# Nanobody swaps against a DjlA domain protein

The target is Co-chaperone DjlA N-terminal domain-containing protein, from Bacteroidota.

Target sequence: MKKMNKTEAGFHILTLLSLADGEIHTAETNVILEFLNDHFNDNIDLIKEQAFLRALPHEEYETHFMETVEHFYTVSTEDERHTITRFAMDVVMADESLGKHENTLITKLYDCWDIE

Starting nanobody, numbered sequentially along the chain: DVQLVESGGGLVQAGGSLRLSCAASGFTYDGYADYWGRQAPGKGREWVSDINSSGSDAYYASSVKGRFTISRDNAKNTLYLQMNNLKPEDTALYYCVKIYTENGELVFVWGQGTQVTVSS

A model of the two together, with the target as the first chain:
Amino acid sequence: MKKMNKTEAGFHILTLLSLADGEIHTAETNVILEFLNDHFNDNIDLIKEQAFLRALPHEEYETHFMETVEHFYTVSTEDERHTITRFAMDVVMADESLGKHENTLITKLYDCWDIE
Amino acid sequence: DVQLVESGGGLVQAGGSLRLSCAASGFTYDGYADYWGRQAPGKGREWVSDINSSGSDAYYASSVKGRFTISRDNAKNTLYLQMNNLKPEDTALYYCVKIYTENGELVFVWGQGTQVTVSS
């Protein structure tokens, strides 16, 4: 697994949380990137990161998500983690029914970051 | 079963104030942040504010910062939103979200909401 900067890690986390039908859509990932650029200053190659996630086998999504969440914890502040968590909640609140997959991922994020 | 009942909405003129309440009934495992969101007619849902489980840390959307204050009373299992200097663009259905754990997984509960209408 490559080492990711905070913006890349945030992008992977939020993109995997935003999957409504199991597919990655450019319009959704552009919204995610705009949000991240407002809060972080790292360089990111969107085309490269989208290609990585699109090539990732579906059965590896949860493992990759957890590795990325753990990595982000080690390189981020509490306020930066709240920034990511707030956007994740926007995704959850936009969906009238929370899917089992999304619930599993958000639960693991809360547990890993010890969010109270 | 956990149920959330929002109250305190209504019609108010611009510049006015309202205080929203979100009362939870049933079993609630208080260990997580609580949230206020809103949905304007014909628009998507928008995060407004959240507060951690102890009430010590609060965050606000830029559009409401300095005008709205979130608080919680854990003894009453109630979440509050004090809204001052209200603007017509604050018109929306306001709802709370509470989080608890059931069988090792997070459960998100939100109520029907309370309508806030701000006239110019």

Nothing here is measured in a lab: every structure and outcome is a computed prediction.

## Trial 1: leucine in place of Glu105

Relative to the starting design, leucine in place of Glu105 is predicted to strengthen the association with the target. In the binder's CDR3 loop, the glutamate forms a salt bridge with target Lys100, whereas leucine rests against target Asn103. Target Met93 also gains a contact with binder Phe108 and loses those with binder Arg45 and Tyr95. Nonpolar packing seems to be worth more here than the charge pair, and this variant becomes the incumbent.

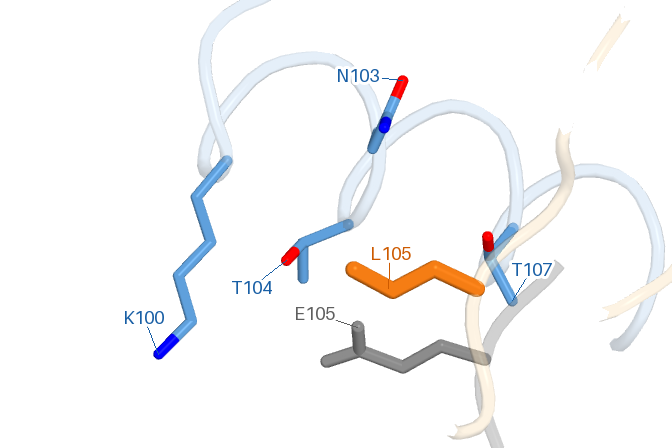
Leucine (orange) in place of Glu105 (gray), with target Lys100, Asn103, Thr104 and Thr107 in blue. Each close-up shows one of several predicted models, with close polar atoms joined by dashes; the text counts only contacts that most of the models share.

## Trial 2: asparagine in place of Ser53

Per the model, asparagine in place of Ser53 probably impairs recognition of the target. This CDR2 serine hydrogen-bonds to target Glu116, and asparagine only leans against that residue. Binder Tyr59 also loses its hydrogen bond to target Asp79, so the larger side chain may unsettle the loop. Serine stays.

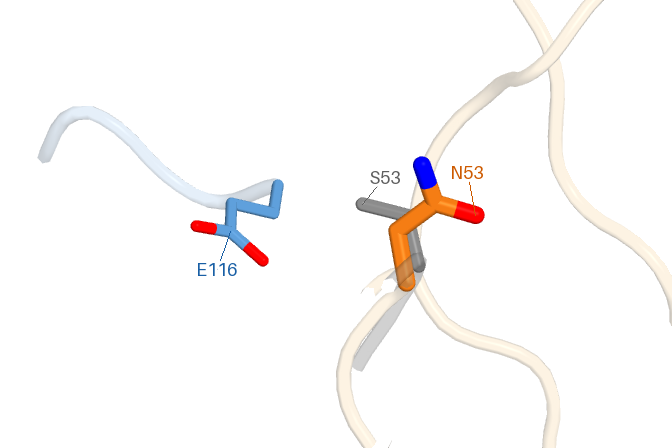
Asparagine in place of Ser53, beside target Glu116.

## Trial 3: proline in place of Gly104

Applied to this binder, proline in place of Gly104 is predicted to be detrimental to binding. Either residue only grazes target Thr107 from CDR3. Farther away, binder Trp47 and Asp50 let go of target His82, while Asp50 pairs with target Arg86 and binder Arg45 bonds to the backbone of target Met93. Proline's rigid ring may reshape the loop and shift how the nanobody sits. Glycine is kept.

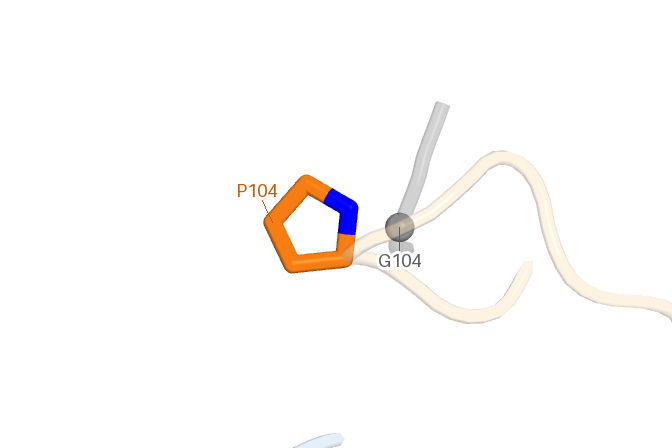
Proline in place of Gly104, with no target residue near enough to draw.

## Trial 4: methionine in place of Phe108

Relative to the incumbent, methionine in place of Phe108 greatly weakens the predicted association. The CDR3 phenylalanine lies against a hydrophobic patch of target Met89, Met93 and Ile106. The model cannot place the methionine variant reliably, so its contacts are unknown. A thin, flexible chain is plausibly a poor substitute for a broad ring on this surface, and the swap is dropped.

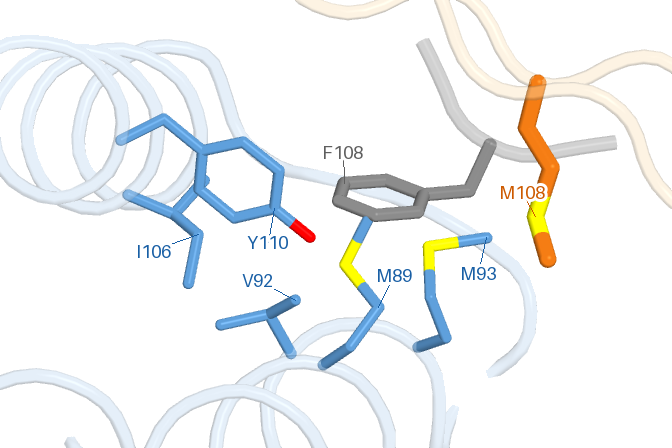
Methionine in place of Phe108, with target Met89, Val92, Met93, Ile106 and Tyr110.

## Trial 5: leucine in place of Gly31

The model suggests that leucine in place of Gly31 probably impairs recognition. This CDR1 glycine skims target Glu116, and leucine makes only faint contact with target Ile115 and Glu116. The hydrogen bond from binder Tyr59 to target Asp79 disappears, though nothing in the local contacts explains why. The incumbent stands.

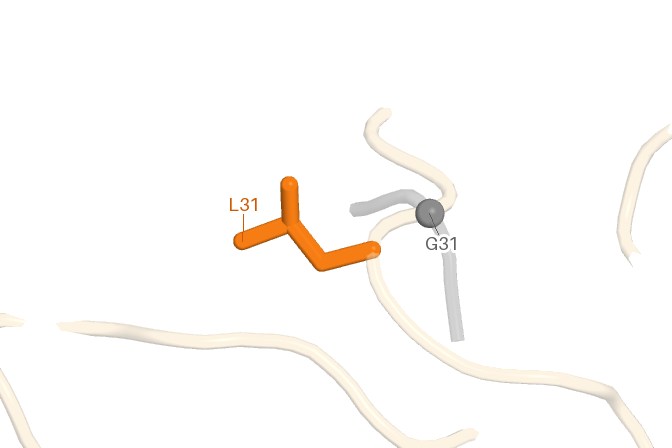
Leucine in place of Gly31, with no target residue within drawing range.

## Trial 6: methionine in place of Tyr35

In this binder, methionine in place of Tyr35 is expected to harm binding. The CDR1 tyrosine presses against target Met89, while its replacement gives up that contact and merely brushes target Arg86. The likely cost is the loss of a flat aromatic face over a nonpolar side chain. Tyrosine remains.

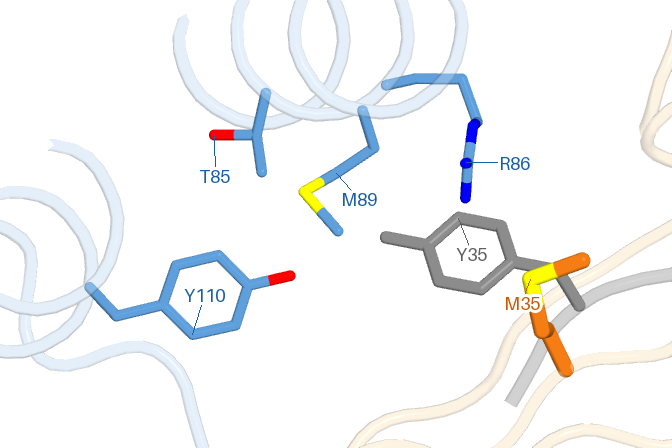
Methionine in place of Tyr35, with target Thr85, Arg86, Met89 and Tyr110.

## Trial 7: glutamine in place of Leu105

Compared with the incumbent, glutamine in place of Leu105 weakens the modelled association. Leucine's packing against target Asn103 gives way to glancing contacts with target Asn103, Thr104 and Thr107. Binder Trp47 also leaves target His82, although binder Arg45 gains a hydrogen bond to the backbone of target Met93. Leucine has now outranked both a charged and a neutral polar residue, suggesting that this CDR3 site prefers a hydrophobic one. It is retained.

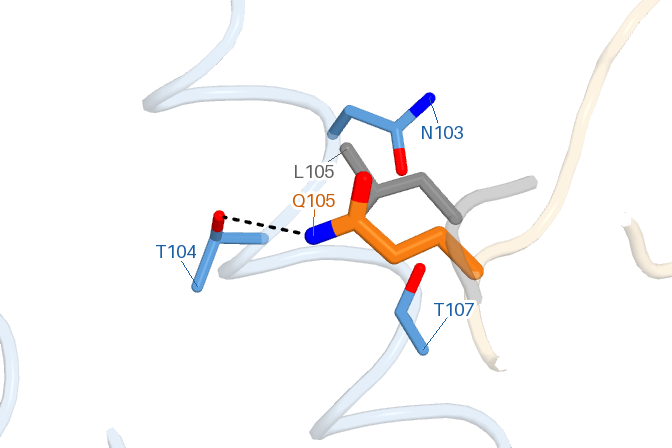
Glutamine in place of Leu105, near target Asn103, Thr104 and Thr107.

## Trial 8: lysine in place of Asp57

Per the model, lysine in place of Asp57 probably enhances recognition of the target. The CDR2 aspartate holds a negative charge close to another on target Glu78. Lysine instead forms a salt bridge with target Asp79, and binder Tyr59 gains packing against that same residue. Turning repulsion into attraction at this acidic patch is the likely benefit. Lys57 joins Leu105 in the incumbent.

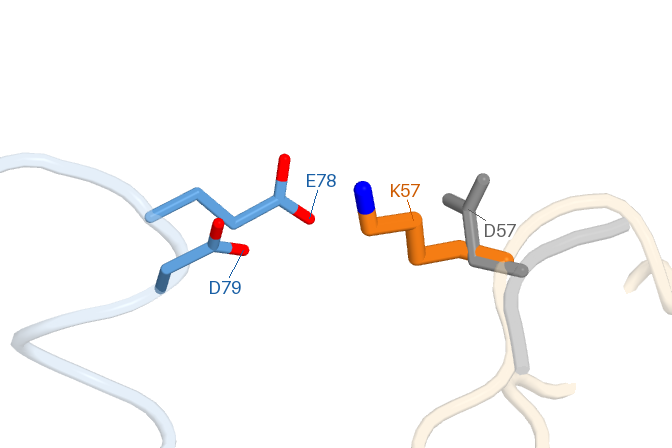
Lysine in place of Asp57, with target Glu78 and Asp79.

## Trial 9: proline in place of Ser53

Proline in place of Ser53 is predicted to be neutral for binding. The hydrogen bond to target Glu116 becomes a packing contact. Binder Tyr35 gains target Met89, and binder Phe108 trades target Met93 for Ile106, while target Asp79 loses its salt bridge with binder Lys57 and its packing with binder Tyr59. Since proline also gives up serine's hydrogen bond, that loss alone is unlikely to explain the asparagine result. The incumbent keeps serine.

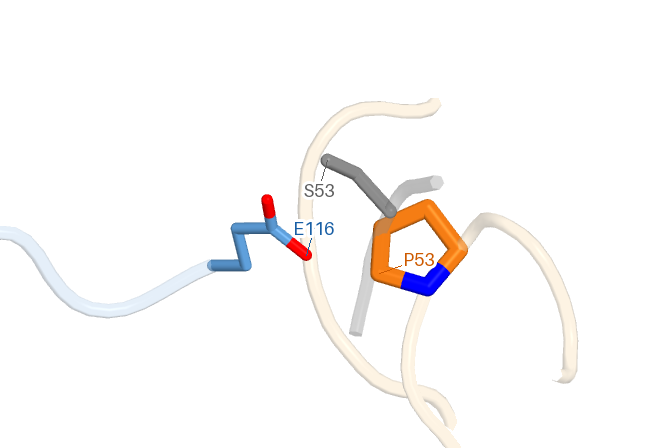
Proline in place of Ser53, beside target Glu116.

## Trial 10: lysine in place of Ala33

Against the incumbent, lysine in place of Ala33 sharply weakens the computed association. The CDR1 alanine shares a backbone-to-backbone hydrogen bond with target Glu116. Lysine loses it, lies against target Ile115 and His82, and hydrogen-bonds to the histidine. Binder Trp47 and Asp50 no longer pack against His82, and binder Tyr32 comes off Glu116. The long side chain appears to crowd a site that its neighbours already fill, and it is not adopted.

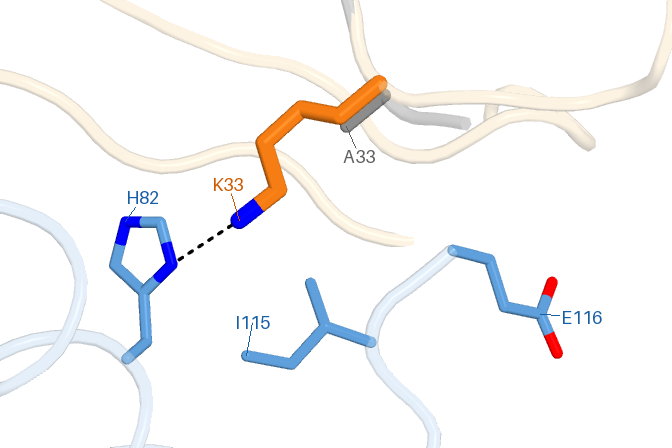
Lysine in place of Ala33, with target His82, Ile115 and Glu116.

## Trial 11: leucine in place of Tyr59

According to the model, leucine in place of Tyr59 probably impairs recognition severely. This CDR2 tyrosine hydrogen-bonds to target Asp79 and lies against both Asp79 and His82, whereas leucine just grazes target Arg86. Binder Trp47 and Asp50 lose His82 too. New contacts from binder Tyr35, Lys57 and Ile99 to target Met89, Glu78 and Tyr110, respectively, do not compensate. The ring and hydroxyl seem to support a whole cluster of contacts, and tyrosine stays.

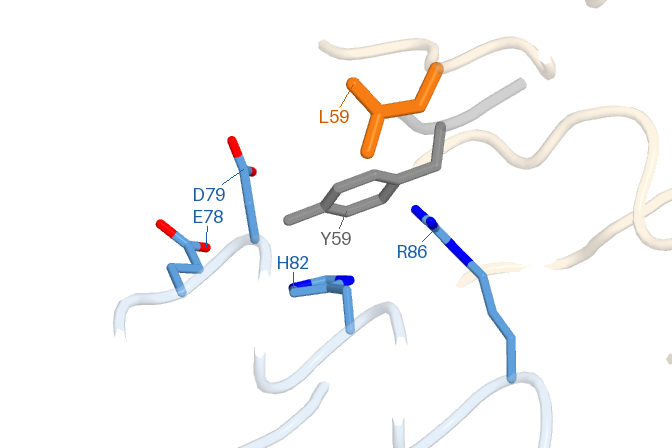
Leucine in place of Tyr59, with target Glu78, Asp79, His82 and Arg86.

## Trial 12: serine in place of Gly104

Applied to this binder, serine in place of Gly104 is predicted to make little difference to binding. Like glycine, it hardly reaches target Thr107, and no other contacts change. The position evidently has room for a small side chain, which fits the idea that proline's drawback is its constrained backbone. The incumbent is unchanged.

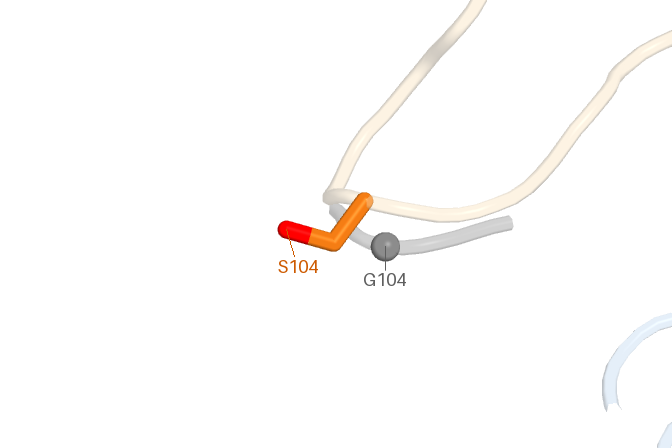
Serine in place of Gly104, with no target residue close enough to show.

## Trial 13: glycine in place of Tyr59

Relative to the incumbent, glycine in place of Tyr59 weakens the predicted association. Tyrosine's contacts with target Asp79 and His82 vanish, leaving a faint touch on target Arg86, and binder Trp47 and Asp50 again lose His82. Binder Tyr35, Lys57 and Phe108 pick up target Met89, Glu78 and Ile106, respectively. Both replacements point to the value of tyrosine, which is kept, though the contacts do not explain why glycine costs less than leucine.

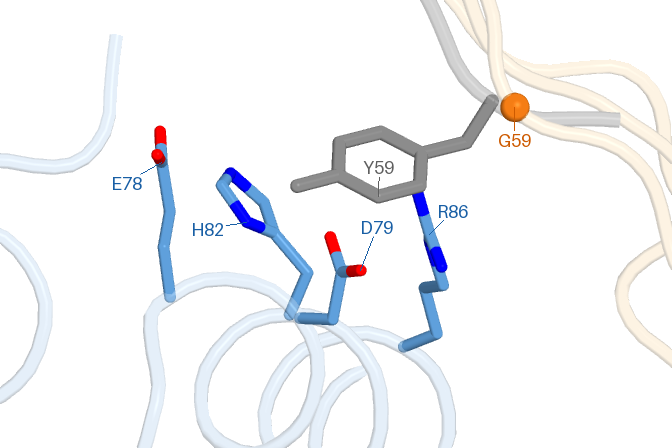
Glycine in place of Tyr59, with target Glu78, Asp79, His82 and Arg86.

## Trial 14: histidine in place of Asn52

Per the model, histidine in place of Asn52 probably leaves recognition intact. The CDR2 asparagine only skirts target Glu116. Histidine makes a hydrogen bond to target Glu78, while binder Tyr32 loses its packing against Glu116. The gain and loss may cancel, and the swap is not carried forward.

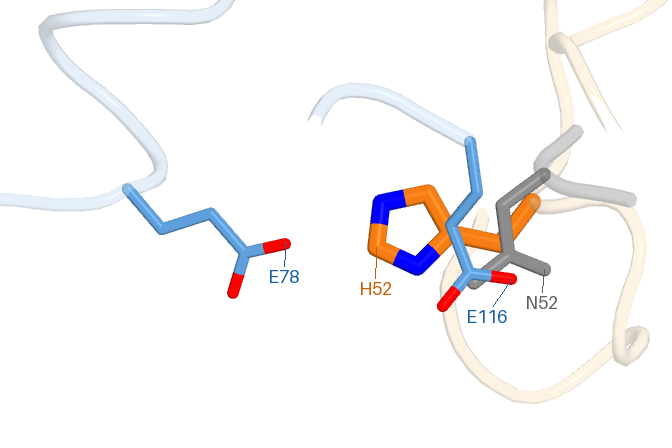
Histidine in place of Asn52, with target Glu78 and Glu116.

## Trial 15: serine in place of Gly31

Serine in place of Gly31 is expected to be neutral for binding. Glycine's marginal contact with target Glu116 goes, and serine finds no lasting partner, while binder Leu105 gains contact with target Lys100. Position 31 appears to contribute little directly, and the incumbent keeps glycine.

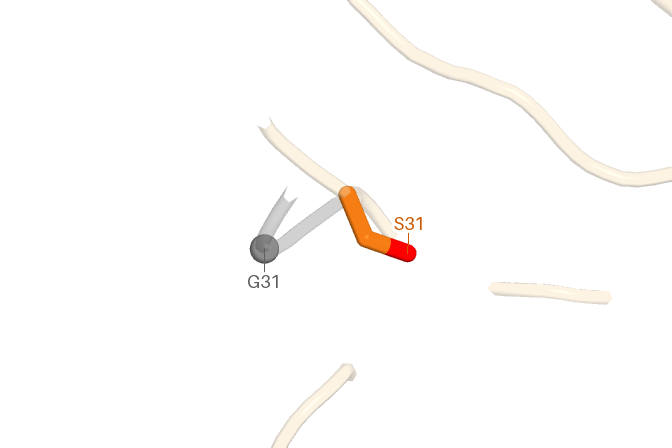
Serine in place of Gly31, with no target residue near enough to appear.

## Trial 16: tyrosine in place of Leu106

Compared with the incumbent, tyrosine in place of Leu106 greatly weakens the modelled association. This CDR3 leucine nestles against target Ile106, Thr107 and Tyr110, and its backbone hydrogen-bonds to target Asn103 and Thr107. Tyrosine keeps those packing partners and adds Asn103, but loses the bond to Thr107. The larger ring may push the loop's backbone out of position against the helix, so touching more residues need not mean a better fit. Leucine remains.

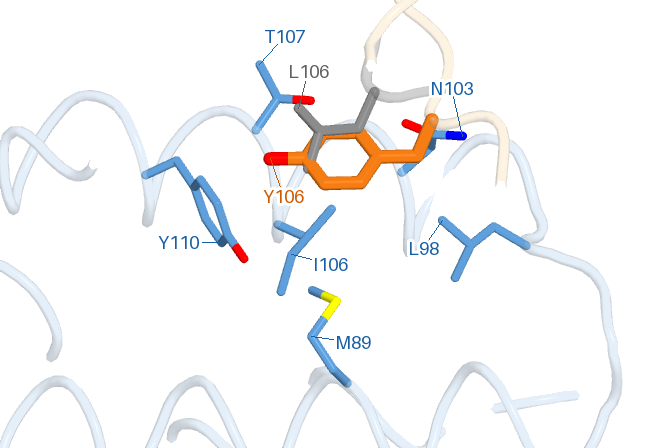
Tyrosine in place of Leu106, among target Met89, Leu98, Asn103, Ile106, Thr107 and Tyr110.

## Trial 17: asparagine in place of Gly31

In the model, asparagine in place of Gly31 probably leaves recognition as it is. Where glycine skims target Glu116, asparagine skims both Ile115 and Glu116. Binder Tyr35 and Ile99 gain packing against target Met89 and Tyr110, respectively, and binder Tyr32 loses Glu116. This edge position seems to tolerate small polar residues better than leucine, without rewarding them. The incumbent holds.

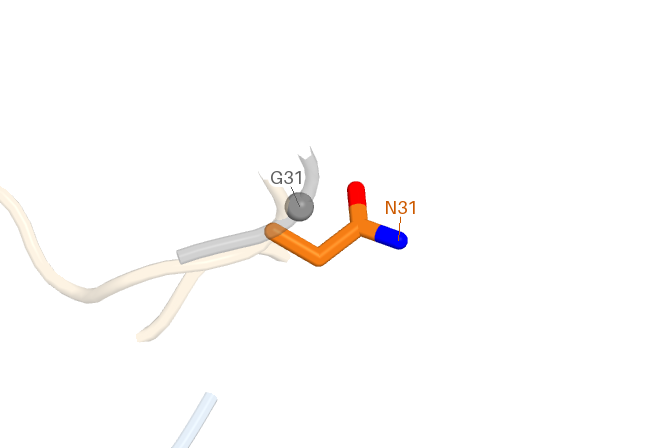
Asparagine in place of Gly31, with no target residue close enough to draw.

## Trial 18: proline in place of Ala33

Applied to this binder, proline in place of Ala33 is predicted to benefit binding. Proline has no backbone NH to donate, and the hydrogen bond with target Glu116 gives way to packing against target Ile115 and Glu116. Binder Tyr35 gains contact with target Met89 and a hydrogen bond to target Tyr110, which binder Ile99 now also touches. Binder Tyr32 and Phe108 lose target Glu116 and Leu98, respectively.

Unlike lysine, the compact ring may settle CDR1 against the target without crowding target His82. Pro33 enters the incumbent alongside Lys57 and Leu105.

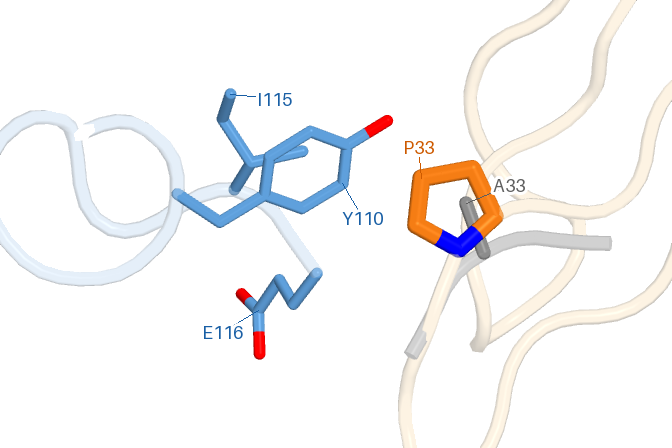
Proline in place of Ala33, with target Tyr110, Ile115 and Glu116.

## Trial 19: tryptophan in place of Phe108

Relative to the incumbent, tryptophan in place of Phe108 does not appreciably alter the predicted association. Both rings cover target Met89 and Ile106, with tryptophan exchanging target Val92 for Tyr110. Binder Arg45 gains a salt bridge to target Glu96, while binder Trp110 loses target Met93. Taken with the methionine result, this suggests that the site needs an aromatic ring but allows some latitude in size. Phenylalanine stays.

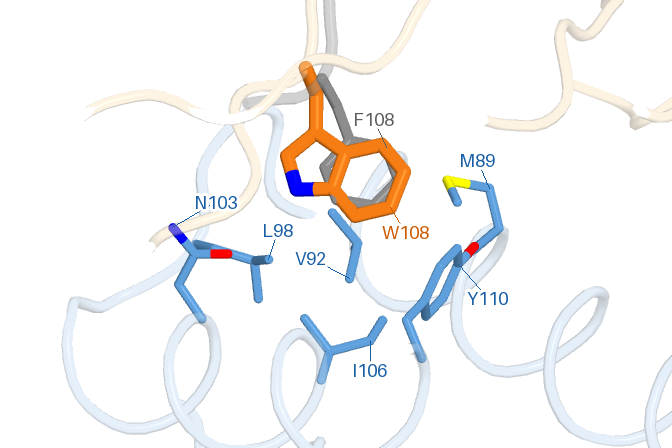
Tryptophan in place of Phe108, among target Met89, Val92, Leu98, Asn103, Ile106 and Tyr110.

## The resulting design

The overall best design carries proline in place of Ala33, lysine in place of Asp57 and leucine in place of Glu105. It ranks far above the start in predicted binding, and the model is moderately confident of its interface.

Final sequence: DVQLVESGGGLVQAGGSLRLSCAASGFTYDGYPDYWGRQAPGKGREWVSDINSSGSKAYYASSVKGRFTISRDNAKNTLYLQMNNLKPEDTALYYCVKIYTENGLLVFVWGQGTQVTVSS

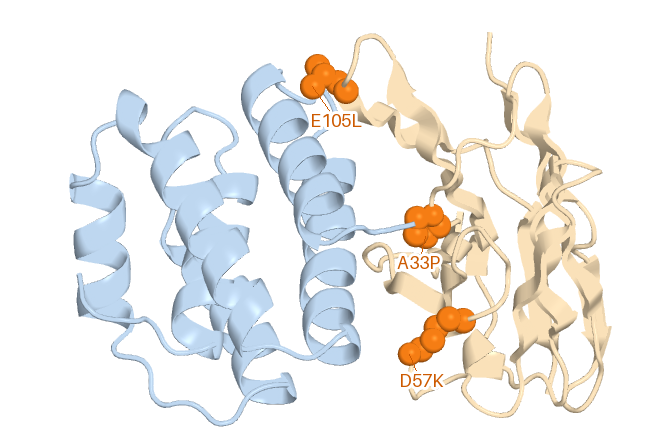
The whole final complex, with the target pale blue, the binder pale orange and the side chains that differ from the start as orange spheres.

## What this target wants from a binder

The predictions favor well-fitted nonpolar side chains over the target's helices. Binder position 108 suits phenylalanine or tryptophan against target Met89 and Ile106. Binder Leu106 combines packing with backbone hydrogen bonds to target Asn103 and Thr107, and leucine is also preferred next door at 105. Binder Tyr35 spans target Met89 and Tyr110, while a compact proline at 33 fits against the target's terminal Ile115 and Glu116.

On the polar side of the site, the model favors a positive charge at binder position 57, facing target Glu78 and Asp79. It also favors tyrosine at 59, which bonds to Asp79 and joins binder Trp47 and Asp50 around target His82.

The predictions argue against removing the binder's aromatic rings at 35, 59 or 108, putting an acid at 57, or disturbing the cluster around target His82. They also disfavor lysine at binder position 33, tyrosine at 106, asparagine at 53, leucine at 31 and proline at 104. Binder positions 31, 52, 53 and 104 each accept at least one alternative, but none of those tried improves predicted binding.